# Fitting a minibinder to a MerR-type helix-turn-helix protein

How does a small protein grip a surface that is both charged and greasy? This site, on a bacterial HTH MerR-type domain-containing protein, mixes arginines and other polar groups with exposed hydrocarbon. A partner must cover the nonpolar parts while compensating every polar group it takes out of water.

Target sequence: MAISGSPKKIAQDIADGYQSLTPPGLKQYSAQDLKTILSVLQLVRREIRQIQIPLEDILLIKAKNVKLSRLNQAEMVLRSYCRKKRILL

Starting binder, 67 residues forming two helices: SREEIIELLIDLYDNVNTNTTTINTLRTIIATDDDDDDDDDLREYIRFAQQQIDDLEELMKKLVKML

In silico complex, binder last:
């Protein structure tokens, strides 16, 4: 299925834990859509990395780290899928 | 709380290990890959993952001082 709605929403939902990327799910996307998904993953990751959280706010730091971890995992799944399918990013 | 800091340190350590594993996997792919087309992209991701390890370790040092 082609991307419906805002592409950035996909990356935001991945960071928030509402969605994950899987090889079966990635089959529905065109090569251009996969490039777009990679771009928004990197954009949202950059935005989250820039958030400054005081060291005293331990739970907020934990939430930020979890979001970054989810985005990193999604990017590796996407890159592995594209590599196996010979899709250039 | 102290317990929250300790739990976060454990999570950060796990993330360092995951990034290290990712780096090693990508290096193996580059070393064994017959297709050079995407190697520069993989090397860029390796550099990014190394930067993330550095950030995580710096945060861990700061959190240890809070204990």
């Amino acid at each position: 299925m082609a991307i419906s709605g805002s592409p950035k929403k996909i990356a935001q939902d991945i960071a928030d834990g509402y969605q994950s990327l899987t090889p079966p799910g990635l089959k529905q996307y065109s090569a251009q859509d996969l490039k777009t998904i990679l771009s928004v993953l990197q954009l949202v990751r950059r935005e989250i990395r820039q958030i400054q959280i005081p060291l005293e706010d331990i739970l907020l730091i934990k939430a930020k780290n979890v979001k970054l971890s989810r985005l990193n995992q999604a990017e590796m799944v996407l890159r592995s899928y594209c590599r196996k399918k010979r899709i250039l990013l | 709380s102290r317990e929250e800091i300790i739990e976060l340190l454990i999570d950060l350590y796990d993330n360092v290990n995951t990034n290290t594993t990712t780096i090693n996997t990508l290096r193996t792919i580059i070393a064994t890959d017959d297709d050079d087309d995407d190697d520069d992209d993989l090397r860029e991701y390796i550099r990014f993952a190394q930067q993330q390890i550095d950030d995580l370790e710096e945060l861990m040092k700061k959190l240890v001082k809070m204990l």

None of these binders has been made or tested, so structures and outcomes alike are computed predictions. Each variant is built on, and compared with, the best design so far, which we call the template.

## 1. Phe48Glu

Q: How does Phe48Glu change binding to the target?

A: It boosts predicted binding. On the binder's second helix, Phe48 lies against target Arg45 and Arg49. Glutamate instead forms a salt bridge with Arg45, which apparently outweighs the nearby negative charge of target Glu75. This variant becomes the template.

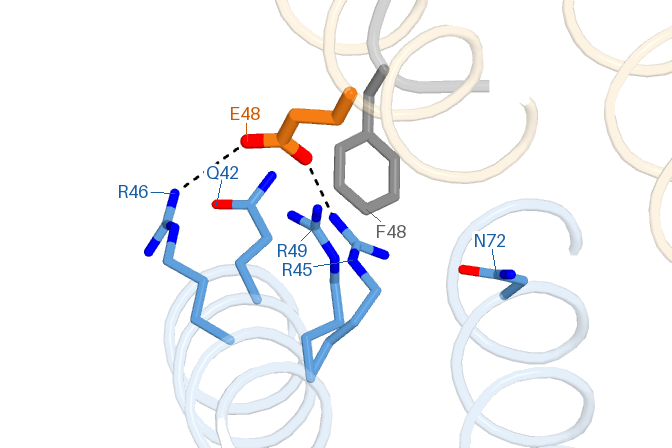
Phe48Glu near target Arg45 and Arg49, with the old side chain gray, the new one orange and target residues blue. Here and below, any dashes link polar atoms that lie close in one sampled model; the text goes by what most predictions agree on, which may be fewer bonds.

## 2. Asn15Asp/Tyr45Val

Q: Does Asn15Asp/Tyr45Val compromise binding relative to the template?

A: Yes, severely, in the prediction. Binder Asn15 donates or accepts a hydrogen bond at target Asn65, while binder Tyr45 covers target Glu75, Met76 and Arg79. With both replaced, the binder cannot be placed reliably, so we can neither read new contacts nor divide the blame. The template stays.

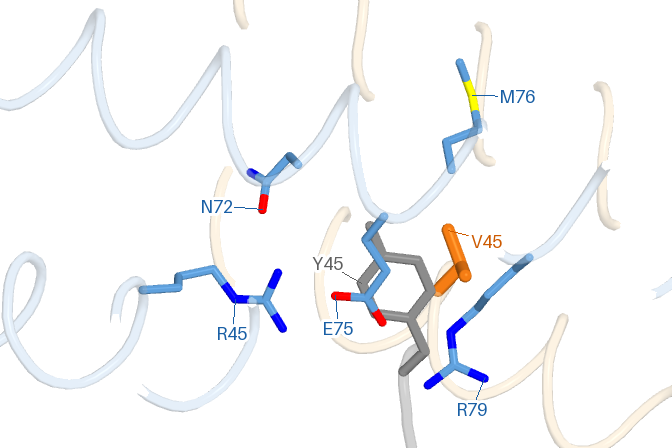
Tyr45Val beside target Glu75, Met76 and Arg79.

## 3. Asn15Asp

Q: Is complex formation favoured or disfavoured by Asn15Asp alone?

A: Strongly disfavoured, as modelled. This first-helix position keeps its hydrogen bond to target Asn65, although binder Gln52 loses its bond to target Asn72. The local contacts do not explain so large a drop; perhaps partly burying a charge is costly. We keep asparagine.

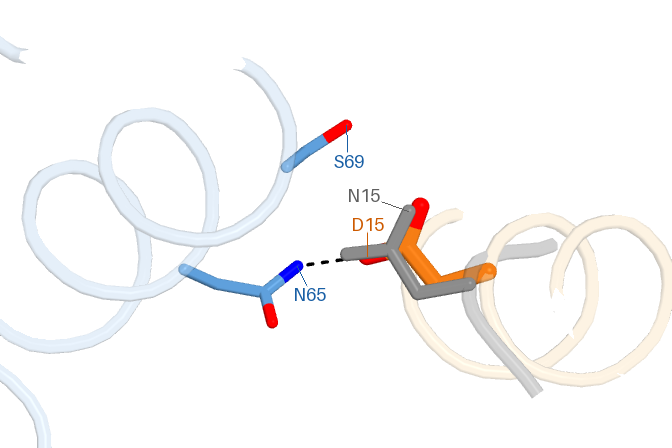
Asn15Asp with target Asn65 and Ser69.

## 4. Asp33Phe

Q: Does Asp33Phe reduce the binder's affinity for the target?

A: Yes, predicted affinity falls. In the binder's loop, Asp33 only grazes target Arg83, whereas phenylalanine rests against it. The added contact presumably fails to repay the loss of a negative charge near arginine, or the exposure of a greasy ring. Aspartate remains.

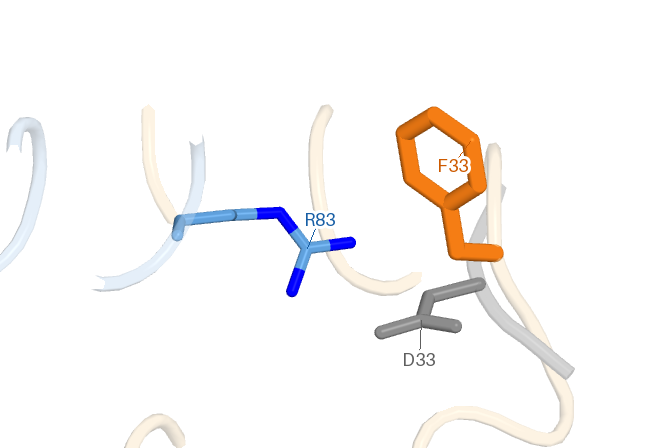
Asp33Phe next to target Arg83.

## 5. Tyr45Gln

Q: What does Tyr45Gln do to binding?

A: It erodes computed binding. From the second helix, tyrosine spans target Glu75, Met76 and Arg79; glutamine holds only Arg79, albeit with a hydrogen bond. Binder Gln52 also loses its bond to target Asn72. The ring's breadth seems worth more than the new polar contact, and Tyr45 stays.

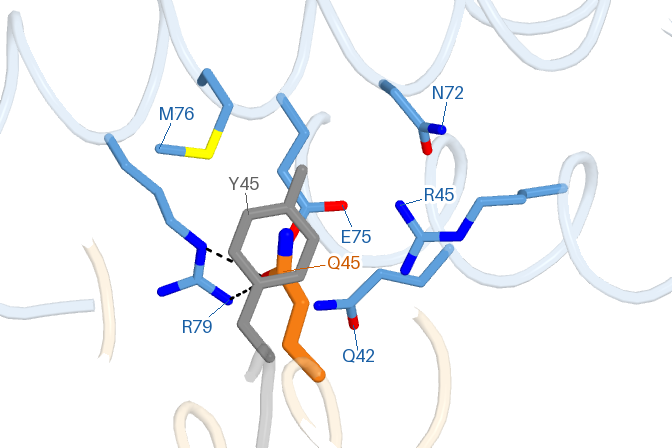
Tyr45Gln among target Asn72, Glu75, Met76 and Arg79.

## 6. Gln51Phe

Q: Does Gln51Phe compromise binding?

A: No, it is predicted to roughly match the template. Gln51, on the second helix, leans on target Arg49, which phenylalanine hardly reaches. Salt bridges appear from binder Glu44 to target Arg46 and from binder Glu48 to target Arg49, possibly offsetting that loss. We leave the change behind.

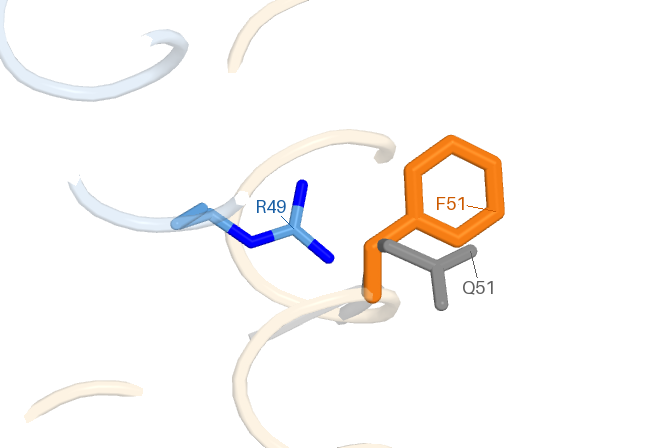
Gln51Phe beside target Arg49.

## 7. Ala49Leu/Asp55Glu

Q: Does Ala49Leu/Asp55Glu favour or disfavour the complex?

A: The prediction favours it. Both changes lie on the second helix. Ala49 has no lasting target contact, while leucine brushes target Asn72, and Glu55 preserves the salt bridge to target Arg49. Binder Tyr45 gains a hydrogen bond to the backbone of Asn72, and binder Glu48 now lies along target Arg45 and also pairs with Arg49. This variant alone cannot tell us which change matters. Both enter the template.

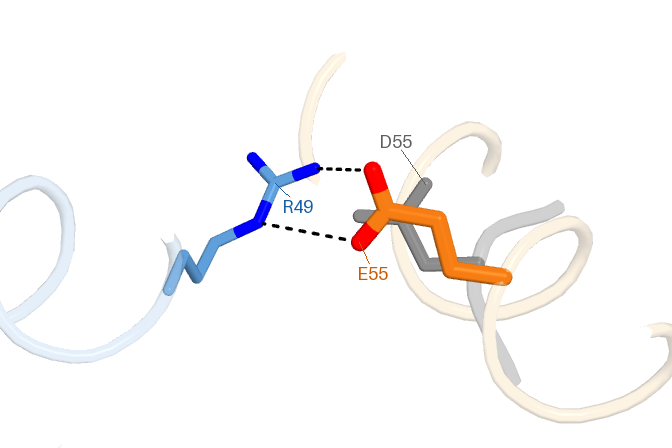
Asp55Glu with target Arg49.

## 8. Glu55Asp

Q: Does the reversal Glu55Asp reduce affinity?

A: No, predicted affinity seems steady. Either acid bridges to target Arg49, so length matters little here. That points to binder Leu49 as the source of the preceding gain, perhaps through helix packing, since its own target contact is slight. The template retains Glu55.

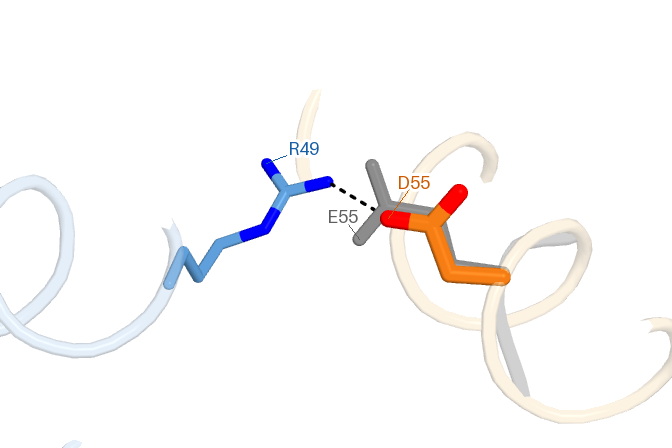
Glu55Asp facing target Arg49.

## 9. Asp11Glu

Q: How does Asp11Glu affect binding?

A: It leaves modelled binding about as it is. On the first helix, Asp11 forms a salt bridge with target Lys62, whereas the longer glutamate simply lies against that lysine. This particular bridge therefore looks replaceable. With nothing gained, Asp11 stays.

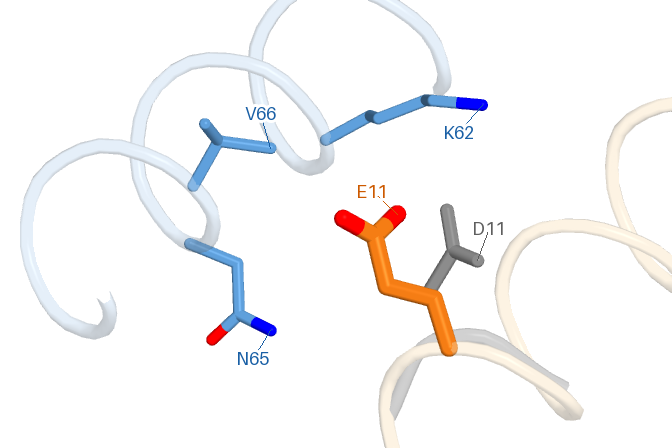
Asp11Glu near target Lys62, Asn65 and Val66.

## 10. Asn15Gly/Glu48Val

Q: Is binding compromised by Asn15Gly/Glu48Val?

A: Yes, it is expected to weaken. Glycine gives up the light contacts that Asn15 makes in this template with target Asn65 and Ser69. Valine still meets target Arg45 but cannot replace the salt bridges to Arg45 and Arg49, and binder Leu59 gains contact with target Ile61. Lost charge pairing or a helix loosened by glycine could be responsible. Neither change is kept.

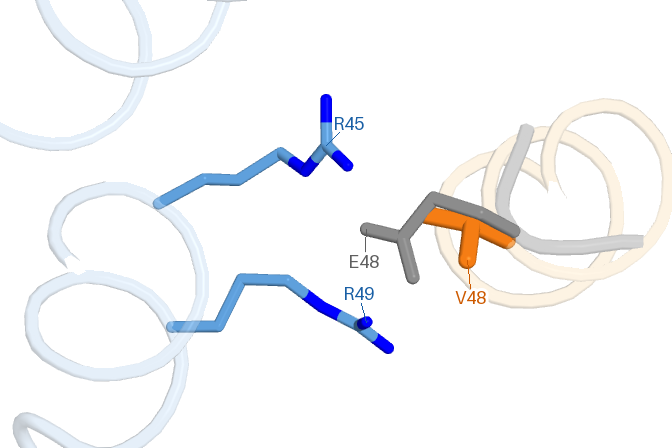
Glu48Val with target Arg45 and Arg49.

## 11. Leu8Glu

Q: Is association favoured or disfavoured by Leu8Glu?

A: Heavily disfavoured, by computation. Leu8, on the first helix, nestles among target Ile58, Ile61 and Lys62. Glutamate keeps those neighbours and adds a hydrogen bond to target Asn65, but probably pays dearly for placing a polar group against hydrocarbon. Binder Tyr45 and Leu59 gain contacts, while binder Glu48 loses some, including its bridge to target Arg49. We retain leucine.

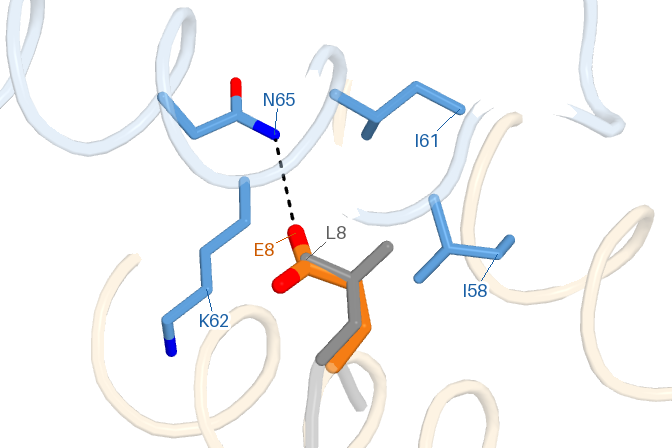
Leu8Glu among target Ile58, Ile61, Lys62 and Asn65.

## 12. Leu42Tyr

Q: Does Leu42Tyr lower affinity?

A: No, computed affinity is about level. This second-helix leucine only skims target Arg79, and tyrosine does little more, lightly touching Arg79 and Arg83. The position seems too peripheral for a larger side chain to help. The template is unchanged.

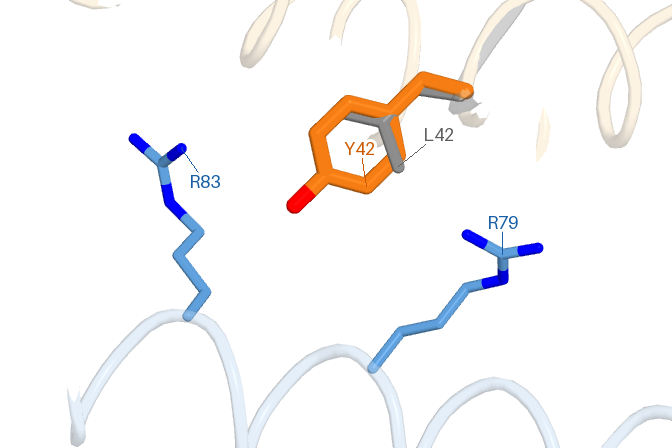
Leu42Tyr near target Arg79 and Arg83.

## 13. Leu56Gln

Q: What happens to binding with Leu56Gln?

A: Very little, according to the prediction. At this second-helix position, both residues make only glancing contact with target Asn65. Elsewhere, binder Glu4 picks up target Leu59 while binder Leu12 lets go of Asn65, apparently an even trade. Leu56 remains.

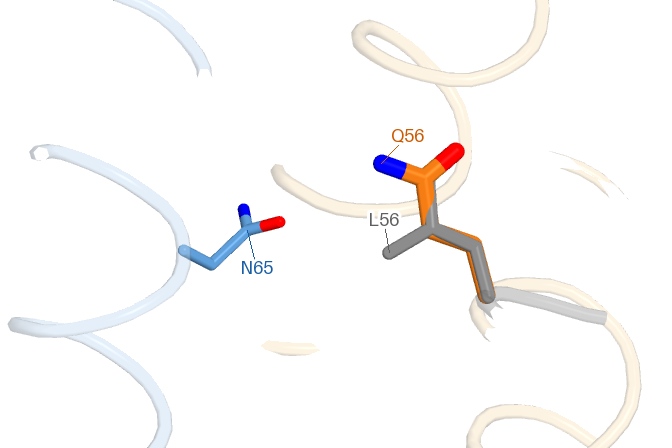
Leu56Gln beside target Asn65.

## 14. Tyr45Lys/Leu59Gln

Q: Does Tyr45Lys/Leu59Gln compromise binding?

A: Yes, the predicted loss is large. Lysine pairs with target Glu75 and hydrogen-bonds to Asn72, but abandons the ring's contacts with Met76 and Arg79 and brings positive charge near target Arg45. Further along the second helix, Gln59 trades a faint contact with target Leu55 for one with Asn65. Binder Asp33 no longer rests on target Arg83, and binder Glu48 loses its bridge to Arg49. Tyr45Gln suggests that losing the ring contributes, though this pair cannot isolate it. Both changes are dropped.

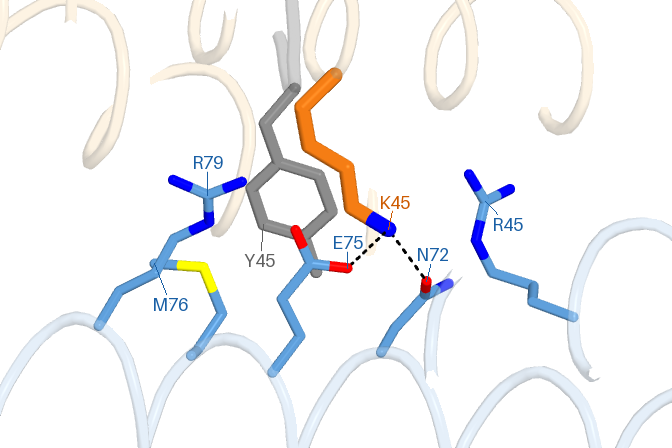
Tyr45Lys among target Arg45, Asn72, Glu75, Met76 and Arg79.

## 15. Ile29Trp

Q: Is complex formation favoured or disfavoured by Ile29Trp?

A: Favoured, as modelled. Late in the first helix, isoleucine reaches only target Arg83, whereas tryptophan spreads across Met76, Arg79, Ser80 and Arg83. A broad indole suits both methionine and arginine, which plausibly explains the gain. Binder Glu4 also picks up target Leu59, although binder Asp33 loses its packing against Arg83 and binder Tyr45 its bond to the target backbone. Trp29 joins the template.

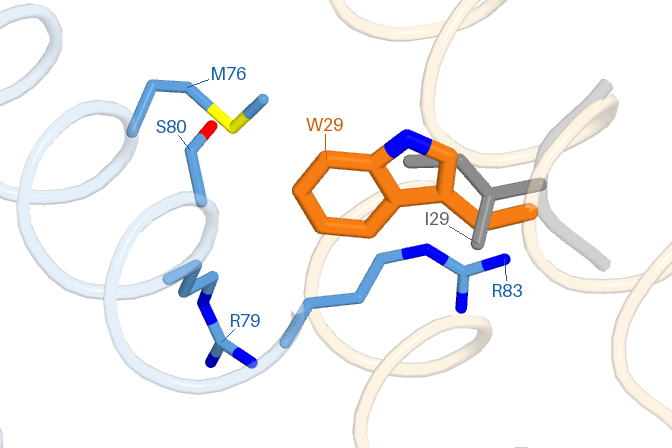
Ile29Trp with target Met76, Arg79, Ser80 and Arg83.

## 16. Lys62Gln/Leu63Met

Q: Does Lys62Gln/Leu63Met reduce affinity?

A: No, expected affinity holds. Near the end of the binder's second helix, both positions stay against target Leu55, and methionine also reaches target Ile58. Binder Asn15 loses its hydrogen bond to target Asn65. This end seems to tolerate the pair without profiting, so the template stands.

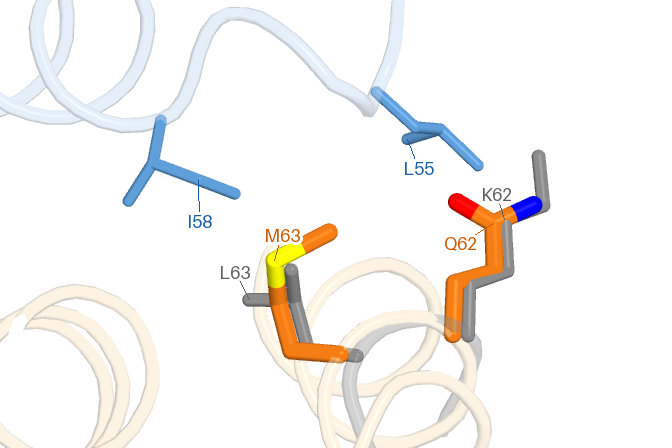
Lys62Gln/Leu63Met near target Leu55 and Ile58.

## 17. Glu4Gln/Asp33Glu

Q: How does Glu4Gln/Asp33Glu alter binding?

A: Predicted binding is essentially unchanged. Early in the first helix, glutamine lies against target Ile58 and Leu59 just as glutamate does, suggesting that this contact needs no charge. In the loop, either acid forms a salt bridge with target Arg83. Neither change is carried forward.

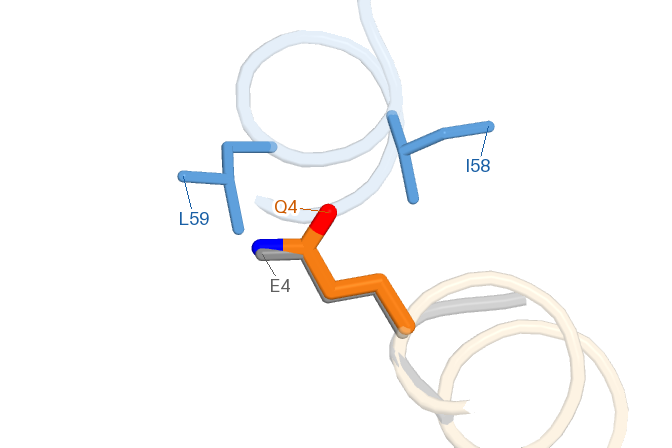
Glu4Gln beside target Ile58 and Leu59.

## 18. Leu8Gln/Asp38Glu

Q: Does Leu8Gln/Asp38Glu compromise binding relative to the template?

A: Yes, modelled binding drops sharply. Gln8 keeps target Ile58 and Lys62 but loses Ile61, which binder Leu59 now contacts. Binder Glu4 and Leu12 also lose their packing against the target. On the second helix, either acid at position 38 scarcely reaches target Leu88. Together with Leu8Glu, this casts suspicion on polarity at position 8, though the changes are not separated. We keep the template.

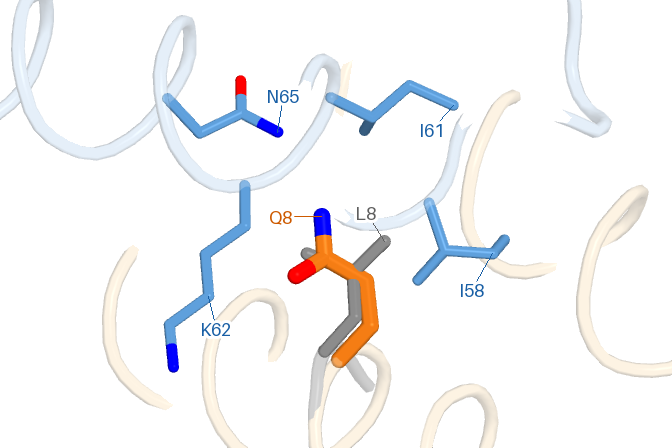
Leu8Gln among target Ile58, Ile61, Lys62 and Asn65.

## What this target wants

The best design is variant 15, carrying Ile29Trp/Phe48Glu/Ala49Leu/Asp55Glu. It is predicted to bind far better than the starting design, and its interface is modelled with confidence.

Final sequence: SREEIIELLIDLYDNVNTNTTTINTLRTWIATDDDDDDDDDLREYIRELQQQIDELEELMKKLVKML

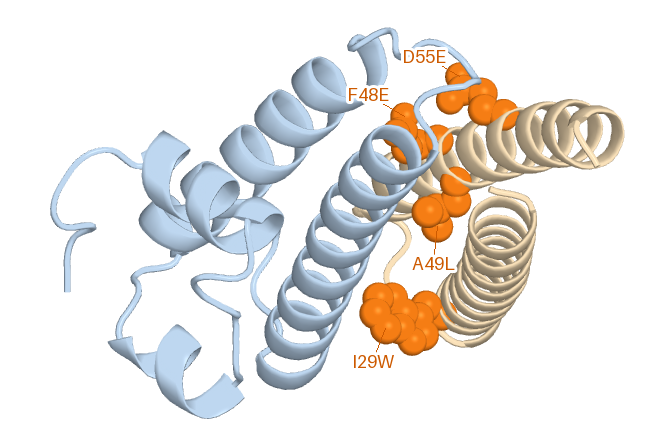
The final complex, with the target pale blue, the binder pale orange and side chains that differ from the start as orange spheres.

The predictions favour a hydrophobic anchor at binder position 8, where leucine covers target Ile58 and Ile61, and broad aromatic rings at positions 29 and 45, over target Met76 and Arg79. Leucine at binder position 49 appears to help indirectly.

Around these anchors, they favour acids facing the target's arginines: glutamate at binder position 48 for Arg45 and Arg49, and either acid at 55 for Arg49 and at 33 for Arg83. At binder position 15, they prefer neutral asparagine facing target Asn65.

They argue against polar residues at position 8, aspartate at 15, phenylalanine at 33 and removing the ring at 45. Changes at binder positions 42, 51 and 56 offer little. At this site, a new hydrogen bond or salt bridge is not expected to repay the loss of a well-placed hydrophobic or aromatic anchor.